The target was a PPC domain-containing protein.

Target sequence: MGRVVYARIAPNEDLVLGVEKLCLAEGFRNAFVRGALGSLVDACLGTRSGAFLQIRGPAVEIVSIAGEVRAQPDGSLRASLTGVVADTEGSVYGGPFIAGANPVCMTFEVTLEEWLPAEKPQAA

Starting nanobody, numbered sequentially along the chain: EVQLVESGGGLVQAGESLRLSCAASGSISEFMYVGWYRQPPGKQREGVAAITSDDRTDYAESVKGRFAISKANAKNTVYLQMNSLRPEDTAVYYCKVIYNLRSYWGQGTQVTVSS

Structure prediction before any mutation:
């Protein structure tokens, strides 16, 4: 079983980029996002049509979030996060979080689990 | 406070190019996010291009391959290069930045693409 860490993303940091930085700092090359608590200044989610949906703050609540961080061939990490948010009017929106467009409002607390690939992964 | 001024809009024919500029009153190296959004006539505002503080770019499918976002930190300016313009690209274009727990929007610049 890989390591599980509980960590915090500070205000003025982006949700997506912040999760990548936490994984880098912990030495995770691959991780799952197991749970999170927090709010965003604004939110921006992708749509099925490929557009960006802007969800205005000031305090967009993260209702749920899931996803993973994977090492890339160049050594960088990329997070793919999806979830559900609620605006101040109580409307609910779901989709992938657009990197850089989801700034943490006060705190964002996350549980990350290191993903350990199976021994000798098979080529497709 | 951040002030944003868009420029570079205008009337062009389909197939032509325009470059939009968004000049900021602060250092753009401090922005975690800069995005270009557009509002077509009678429709809701939609995001079309974004660039993060670590230079990751993202585009709406309708503009991939035709639009390119970039920034010039020394000029505190973000650009949107719009190539192969189509009539459906007609909209008011806005830049948005995220800085210090707030989002800031420009006043917009009109782009009109005639057939």
């Amino acid at each position: 079983m890989g390591r599980v860490v509980y960590a915090r993303i500070a205000p003025n940091e982006d949700l997506v980029l912040g999760v990548e930085k936490l994984c880098l700092a912990e030495g995770f090359r691959n991780a799952f996002v197991r749970g999170a608590l927090g709010s965003l200044v604004d939110a921006c989610l992708g749509t099925r049509s490929g557009a960006f949906l802007q969800i205005r703050g000031p305090a967009v609540e993260i209702v749920s979030i899931a996803g993973e961080v994977r090492a890339q061939p160049d050594g960088s990490l990329r997070a793919s996060l999806t979830g559900v948010v609620a605006d101040t009017e109580g409307s609910v929106y779901g989709g992938p979080f657009i990197a850089g467009a989801n700034p943490v409002c006060m705190t964002f607390e996350v549980t990350l689990e290191e993903w350990l690939p199976a021994e000798k992964p098979q080529a497709a | 406070e951040v002030q944003l001024v868009e420029s570079g809009g205008g009337l062009v024919q389909a197939g032509e190019s325009l470059r939009l500029s968004c000049a900021a009153s602060g250092s753009i190296s401090e922005f975690m996010y800069v995005g270009w959004y557009r509002q077509p006539p009678g429709k809701q505002r939609e995001g079309v291009a974004a660039i993060t503080s670590d230079d990751r770019t993202d585009y709406a499918e309708s503009v991939k391959g035709r639009f390119a976002i970039s920034k010039a930190n020394a000029k505190n300016t973000v650009y949107l290069q719009m190539n192969s313009l189509r009539p459906e690209d007609t909209a008011v274009y806005y830049c948005k930045v995220i800085y210090n727990l707030r989002s800031y929007w420009g006043q917009g610049t009109q782009v009109t693409v005639s057939s």

Nothing was tested at the bench; all structures and effects on binding were computed.

The first round made the substitution D54Y in the binder's CDR2, where Asp54 grazed target Leu17. With it applied, contact with the target was predicted to weaken. No reliable pose emerged, and the starting design remained the reference. The ring may have been too bulky here.

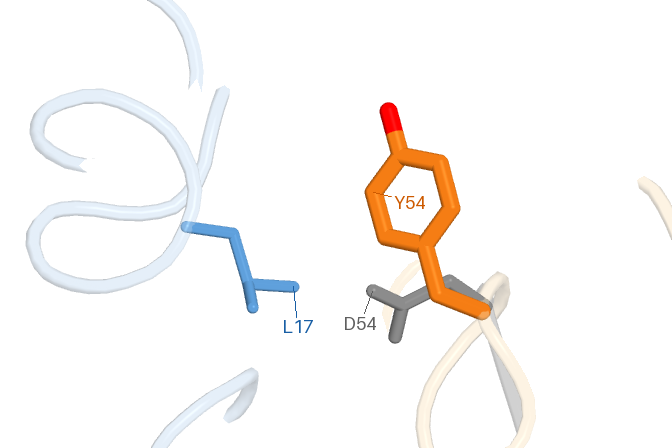
D54Y beside target Leu17, with the old side chain in gray, the new one in orange and target residues in blue. Dashes in these pictures mark polar contacts in a single prediction; the text goes by what most predictions agree on, which may be fewer bonds.

R56S replaced a CDR2 arginine that formed a salt bridge with target Glu20 and lay against target Ala99 and the like-charged Arg78. Set against the reference, its predicted binding was far inferior. The variant had no dependable pose, probably because serine offered neither the charge nor the reach to pair with the glutamate.

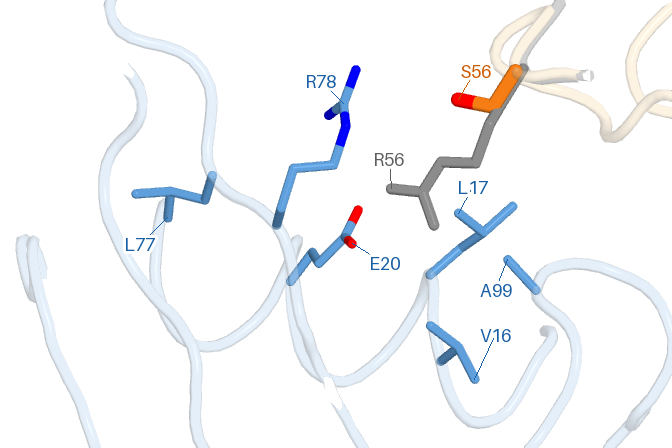
R56S with target Leu17, Glu20, Arg78 and Ala99.

The next round combined T52Q, D54G, N100W and S103A. Binder Thr52 had rested on target Leu17, which Asp54 brushed, while CDR3 residues Asn100 and Ser103 hydrogen-bonded to target Asn12 and Asp42, respectively. The modelled hold became much looser. No pose was trustworthy; lost polar pairings or added bulk could have been responsible.

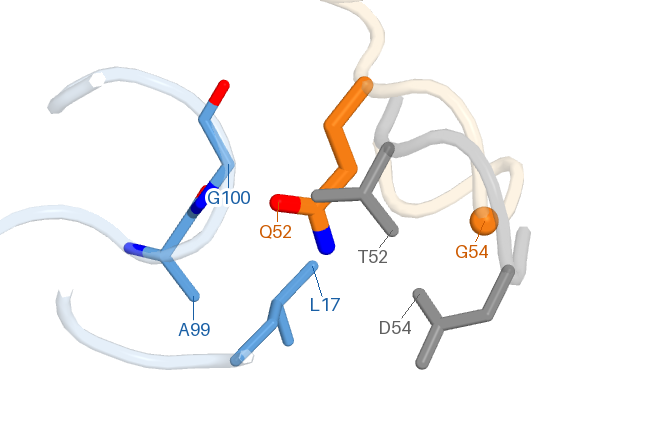
T52Q and D54G near target Leu17, Ala99 and Gly100.

Y33F removed the hydroxyl from a CDR1 tyrosine lying against target Gly100 and Ala101. Contact with the target was expected to strengthen, and this variant became the reference. Phenylalanine kept both contacts, and binder Asn100 gained a backbone hydrogen bond to target Asn12. The local packing did not explain the improvement.

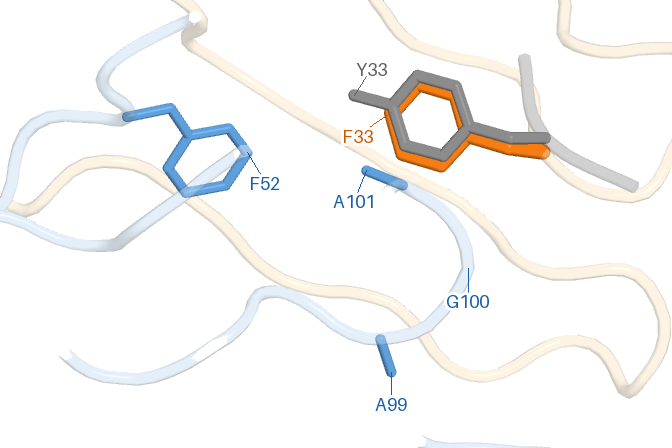
Y33F with target Phe52, Ala99, Gly100 and Ala101.

T52I altered the CDR2 threonine, which now sat against target Ala99. Computed binding fell far below that of the reference. The binder could not be placed with confidence, suggesting that this position needed threonine's small size, its hydroxyl, or both.

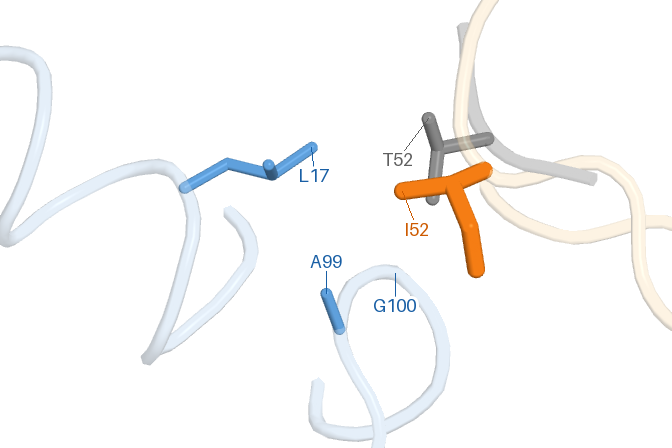
T52I near target Leu17, Ala99 and Gly100.

N100R changed the CDR3 asparagine that made the backbone hydrogen bond to target Asn12. The predicted hold was neither tighter nor looser, so the reference stood. Arginine preserved the bond, as might be expected of a main-chain interaction, although binder Ala50 lost touch with target Phe52.

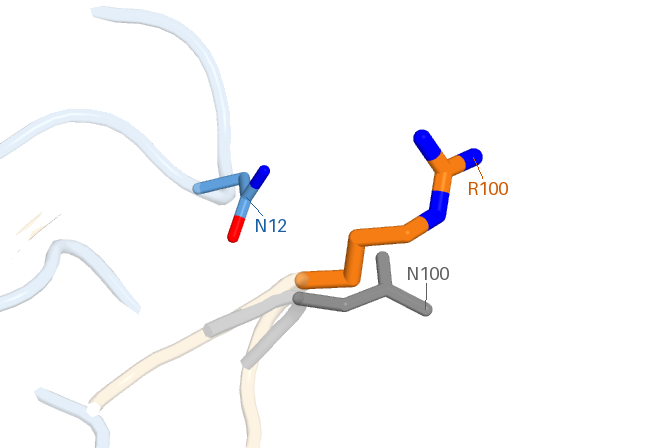
N100R beside target Asn12.

F33E, D58Y, Y99Q and L101T came together. Binder Phe33 had covered target Gly100 and Ala101, Asp58 had met target Phe52, and Tyr99 had skimmed target Asn12. Binder Leu101 had leaned on target Pro11, Asn12 and Val41, with a backbone hydrogen bond to Asn12. Contact was predicted to weaken sharply. No credible pose remained. Burying a charge in place of the Phe33 ring may have been costly, but that substitution was not isolated.

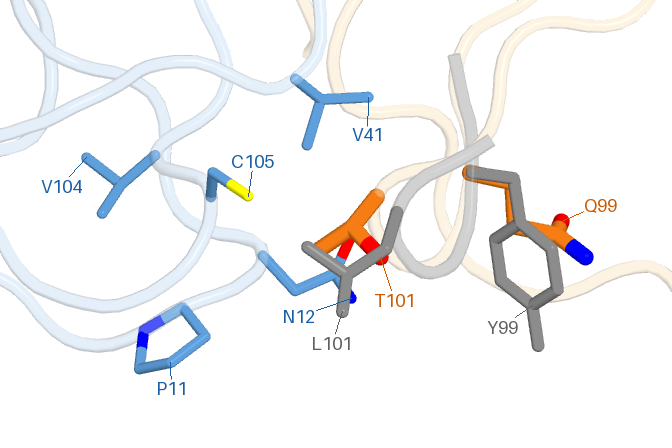
L101T and Y99Q near target Pro11, Asn12 and Val41.

Another round joined T52R, S53P, D54E and L101F. In the binder's CDR2, Thr52 had touched target Ala99, with Ser53 and Asp54 just reaching target Leu17; binder Leu101 had lain against target Pro11, Asn12 and Val41. Modelled binding was far inferior to the reference. The pose was uncertain, and crowding by larger side chains or a loop constrained by proline were both plausible causes.

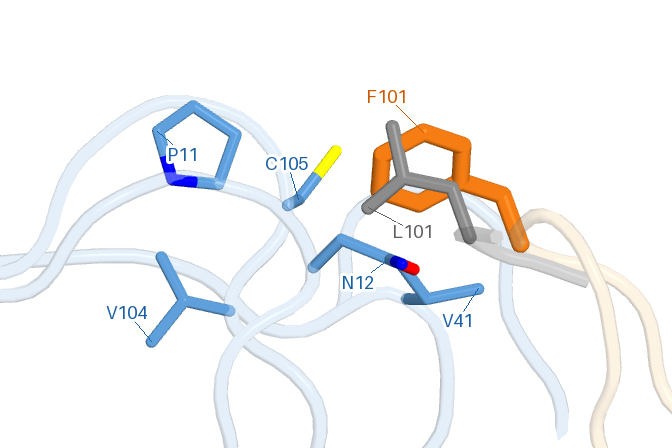
L101F with target Pro11, Asn12, Val41 and Cys105.

R56I, Y99F, N100D and L101I replaced the binder's salt-bridge partner for target Glu20 and its CDR3 residues around target Asn12. The computed hold was much looser. No convincing pose was found. Losing binder Arg56 might have sufficed, as it had with serine, though the other substitutions could have contributed.

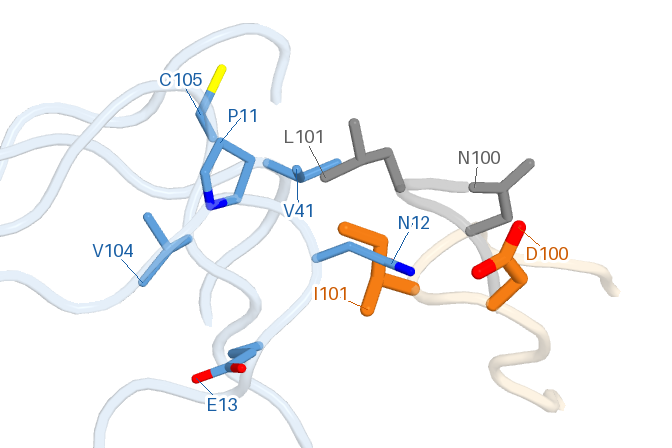
L101I and N100D near target Pro11, Asn12, Glu13 and Val41.

L101G removed the CDR3 side chain that rested on target Pro11, Asn12 and Val41. Contact with the target was predicted to strengthen greatly, and the variant became the reference. Glycine only brushed target Asn12, Val41 and Pro103. Elsewhere, binder Met32 traded target Asn12 for Gly100, framework residues Glu46 and Ala60 reached target Ala51, and binder Tyr37 lost its hydrogen bond to target Gln54. Less bulk or a more flexible loop may have let the rest of the binder settle more favorably.

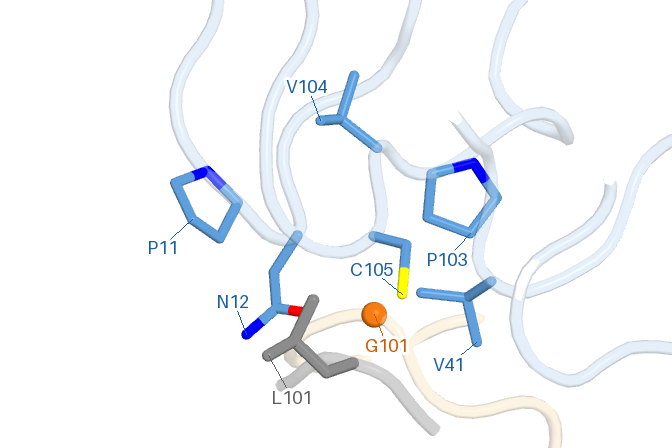
L101G with target Pro11, Asn12, Val41 and Pro103.

N100R was then tried on this background, where binder Asn100 still made its backbone hydrogen bond to target Asn12. Predicted binding was indistinguishable from that of the reference, which was retained. The bond again survived, suggesting that arginine's extra length and charge added little.

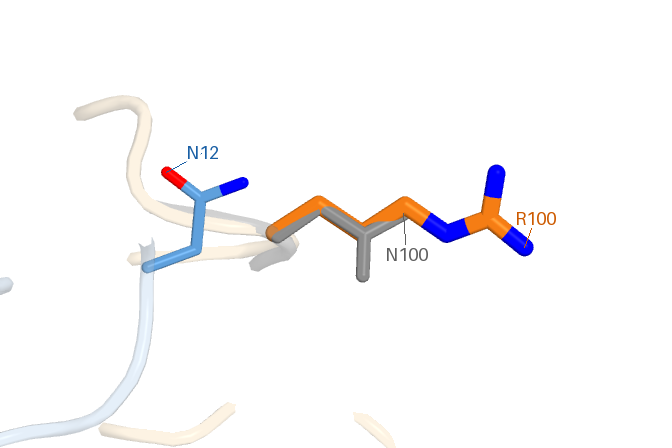
N100R next to target Asn12.

The following round combined V34T, S53I, D58T and I98V. Binder Val34 had no consistent target contact, Ser53 grazed target Leu17, Asp58 lay against target Phe52, and Ile98 met target Ala101 and Pro103. The modelled hold was tighter, and all four entered the reference.

Binder Thr34 stayed clear of the target, Ile53 and Thr58 only skimmed their predecessors' partners, and Val98 kept the Pro103 contact. Binder Tyr37 now met target Phe52, and Met32 gained target Leu17 while leaving Glu13 and Pro103. Binder Glu61 lost a main-chain hydrogen bond to target Gly50. Better seating against hydrophobic side chains may have helped, but no single substitution could be credited.

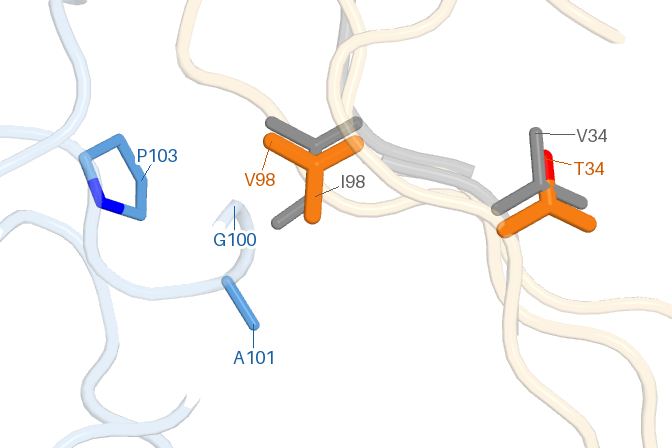
I98V and V34T with target Gly100, Ala101 and Pro103.

Y59F changed a CDR2 tyrosine that scarcely reached target Gly50. Contact with the target was expected to persist essentially unchanged, and the substitution was not kept. Phenylalanine was equally peripheral, although binder Glu61 gained contact with target Ser49. The hydroxyl apparently mattered little.

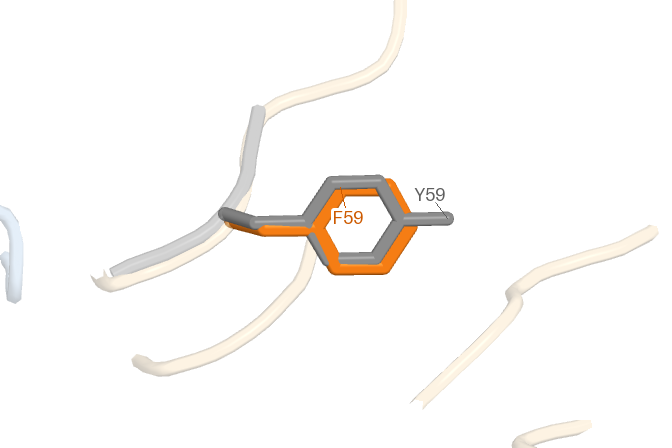
Y59F, with no target residue close enough to be drawn.

F33Y restored the hydroxyl to the CDR1 ring lying on target Gly100 and Ala101. Computed binding matched that of the reference, which kept phenylalanine. Tyrosine made the same contacts, while binder Met32 left target Leu17. Phenylalanine's earlier advantage therefore seemed to depend on the surrounding sequence.

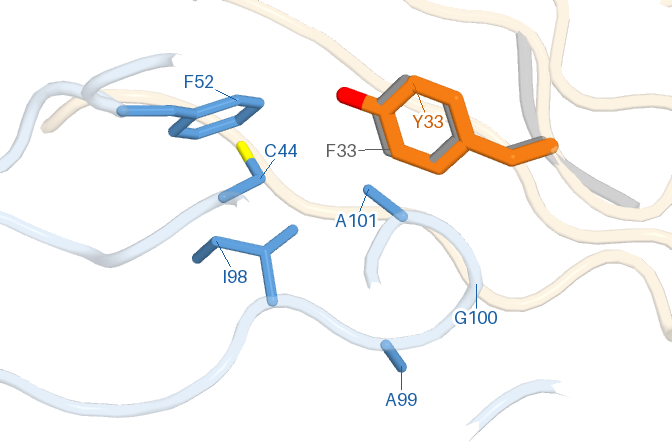
F33Y with target Phe52, Ala99, Gly100 and Ala101.

F33L put an aliphatic side chain in place of that ring over target Gly100 and Ala101. The predicted hold was much looser. Leucine reached both residues, and binder Asn100 gained a hydrogen bond to target Asn12, but binder Met32, Tyr37 and Glu46 lost target Leu17, Phe52 and Ala51, respectively. Because glycine leaves the backbone exposed, a flat ring probably fitted this surface better than a branched chain.

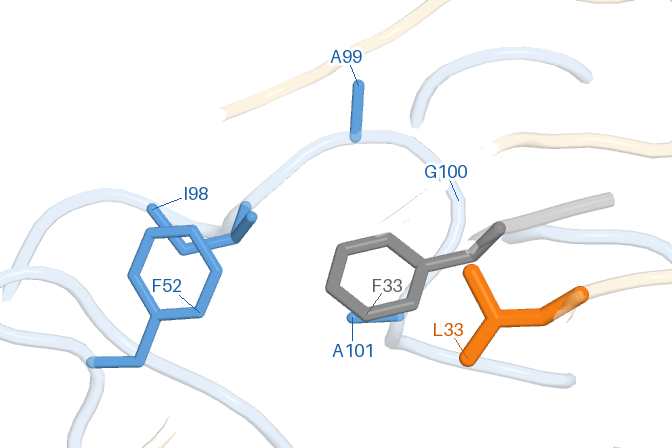
F33L with target Phe52, Ala99, Gly100 and Ala101.

M32N, F33L, T58F and S103Y were made together. Binder Met32 had touched target Asp14, Leu17 and Gly100; Phe33 had covered target Gly100 and Ala101; Thr58 had brushed target Phe52; and Ser103 had hydrogen-bonded to target Asp42. Contact was predicted to weaken greatly.

Binder Phe58 spread over target Phe52, Ile98 and Ala99, while Tyr103 met target Asp42, Gln54 and Pro103 and hydrogen-bonded to the backbone of target Ala101. However, both CDR1 positions lost contacts, the hydrogen bond to Asp42 disappeared, and so did the main-chain bond between binder Gly47 and target Phe52. Added contacts did not ensure a better fit, and F33L alone might have accounted for the decline.

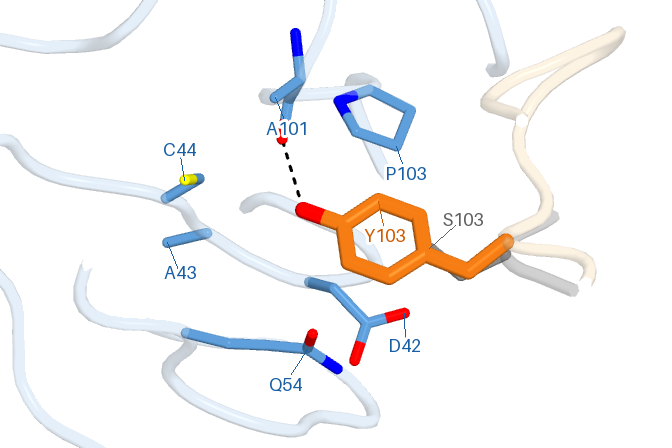
S103Y with target Asp42, Gln54, Ala101 and Pro103.

F33I placed a β-branched residue where the binder's ring lay on target Gly100 and Ala101. Its modelled binding was far inferior to the reference. The pose shifted: isoleucine met target Asp14, Gly100 and Pro103, while binder Met32 left target Asp14, Leu17 and Gly100 for Asn12. As with leucine, hydrophobicity without a flat ring seemed insufficient.

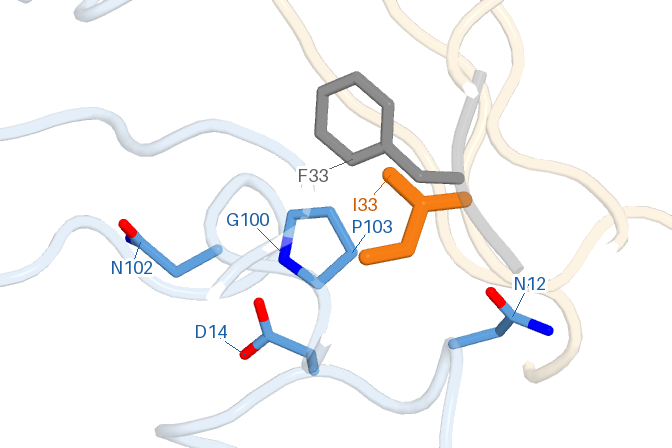
F33I with target Asn12, Asp14, Gly100 and Pro103.

The best design carried Y33F, V34T, S53I, D58T, I98V and L101G. It had a confidently modelled interface and was predicted to bind far better than the starting nanobody.

Final sequence: EVQLVESGGGLVQAGESLRLSCAASGSISEFMFTGWYRQPPGKQREGVAAITIDDRTTYAESVKGRFAISKANAKNTVYLQMNSLRPEDTAVYYCKVVYNGRSYWGQGTQVTVSS

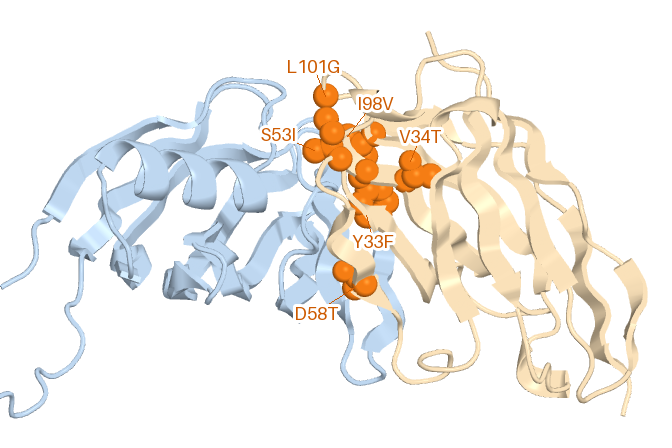
The final complex, with the target in pale blue, the binder in pale orange and side chains that differ from the start as orange spheres.

The predictions favored a binder with an aromatic ring, phenylalanine or tyrosine, at position 33 over target Gly100 and Ala101, arginine at 56 to pair with target Glu20, and a small polar threonine at 52 against target Ala99. Glycine was preferred to leucine at binder position 101, whereas position 100 accepted asparagine or arginine, and 59 accepted tyrosine or phenylalanine.

Other contacts supported the final model, though their contributions were not isolated. Binder Met32 lay against target Asp14, Leu17 and Gly100, Val98 met target Pro103, and Ser103 hydrogen-bonded to target Asp42. The framework also took part: Tyr37 and the Gly47 backbone engaged target Phe52, Glu46 and Ala60 met target Ala51, and Trp105 hydrogen-bonded to target Gln54.

The predictions argued against leucine or isoleucine at binder position 33, isoleucine at 52, tyrosine at 54 and any loss of the salt bridge from 56. Overall, they favored a flat ring, a well-placed positive charge and a trimmed CDR3 over added bulk.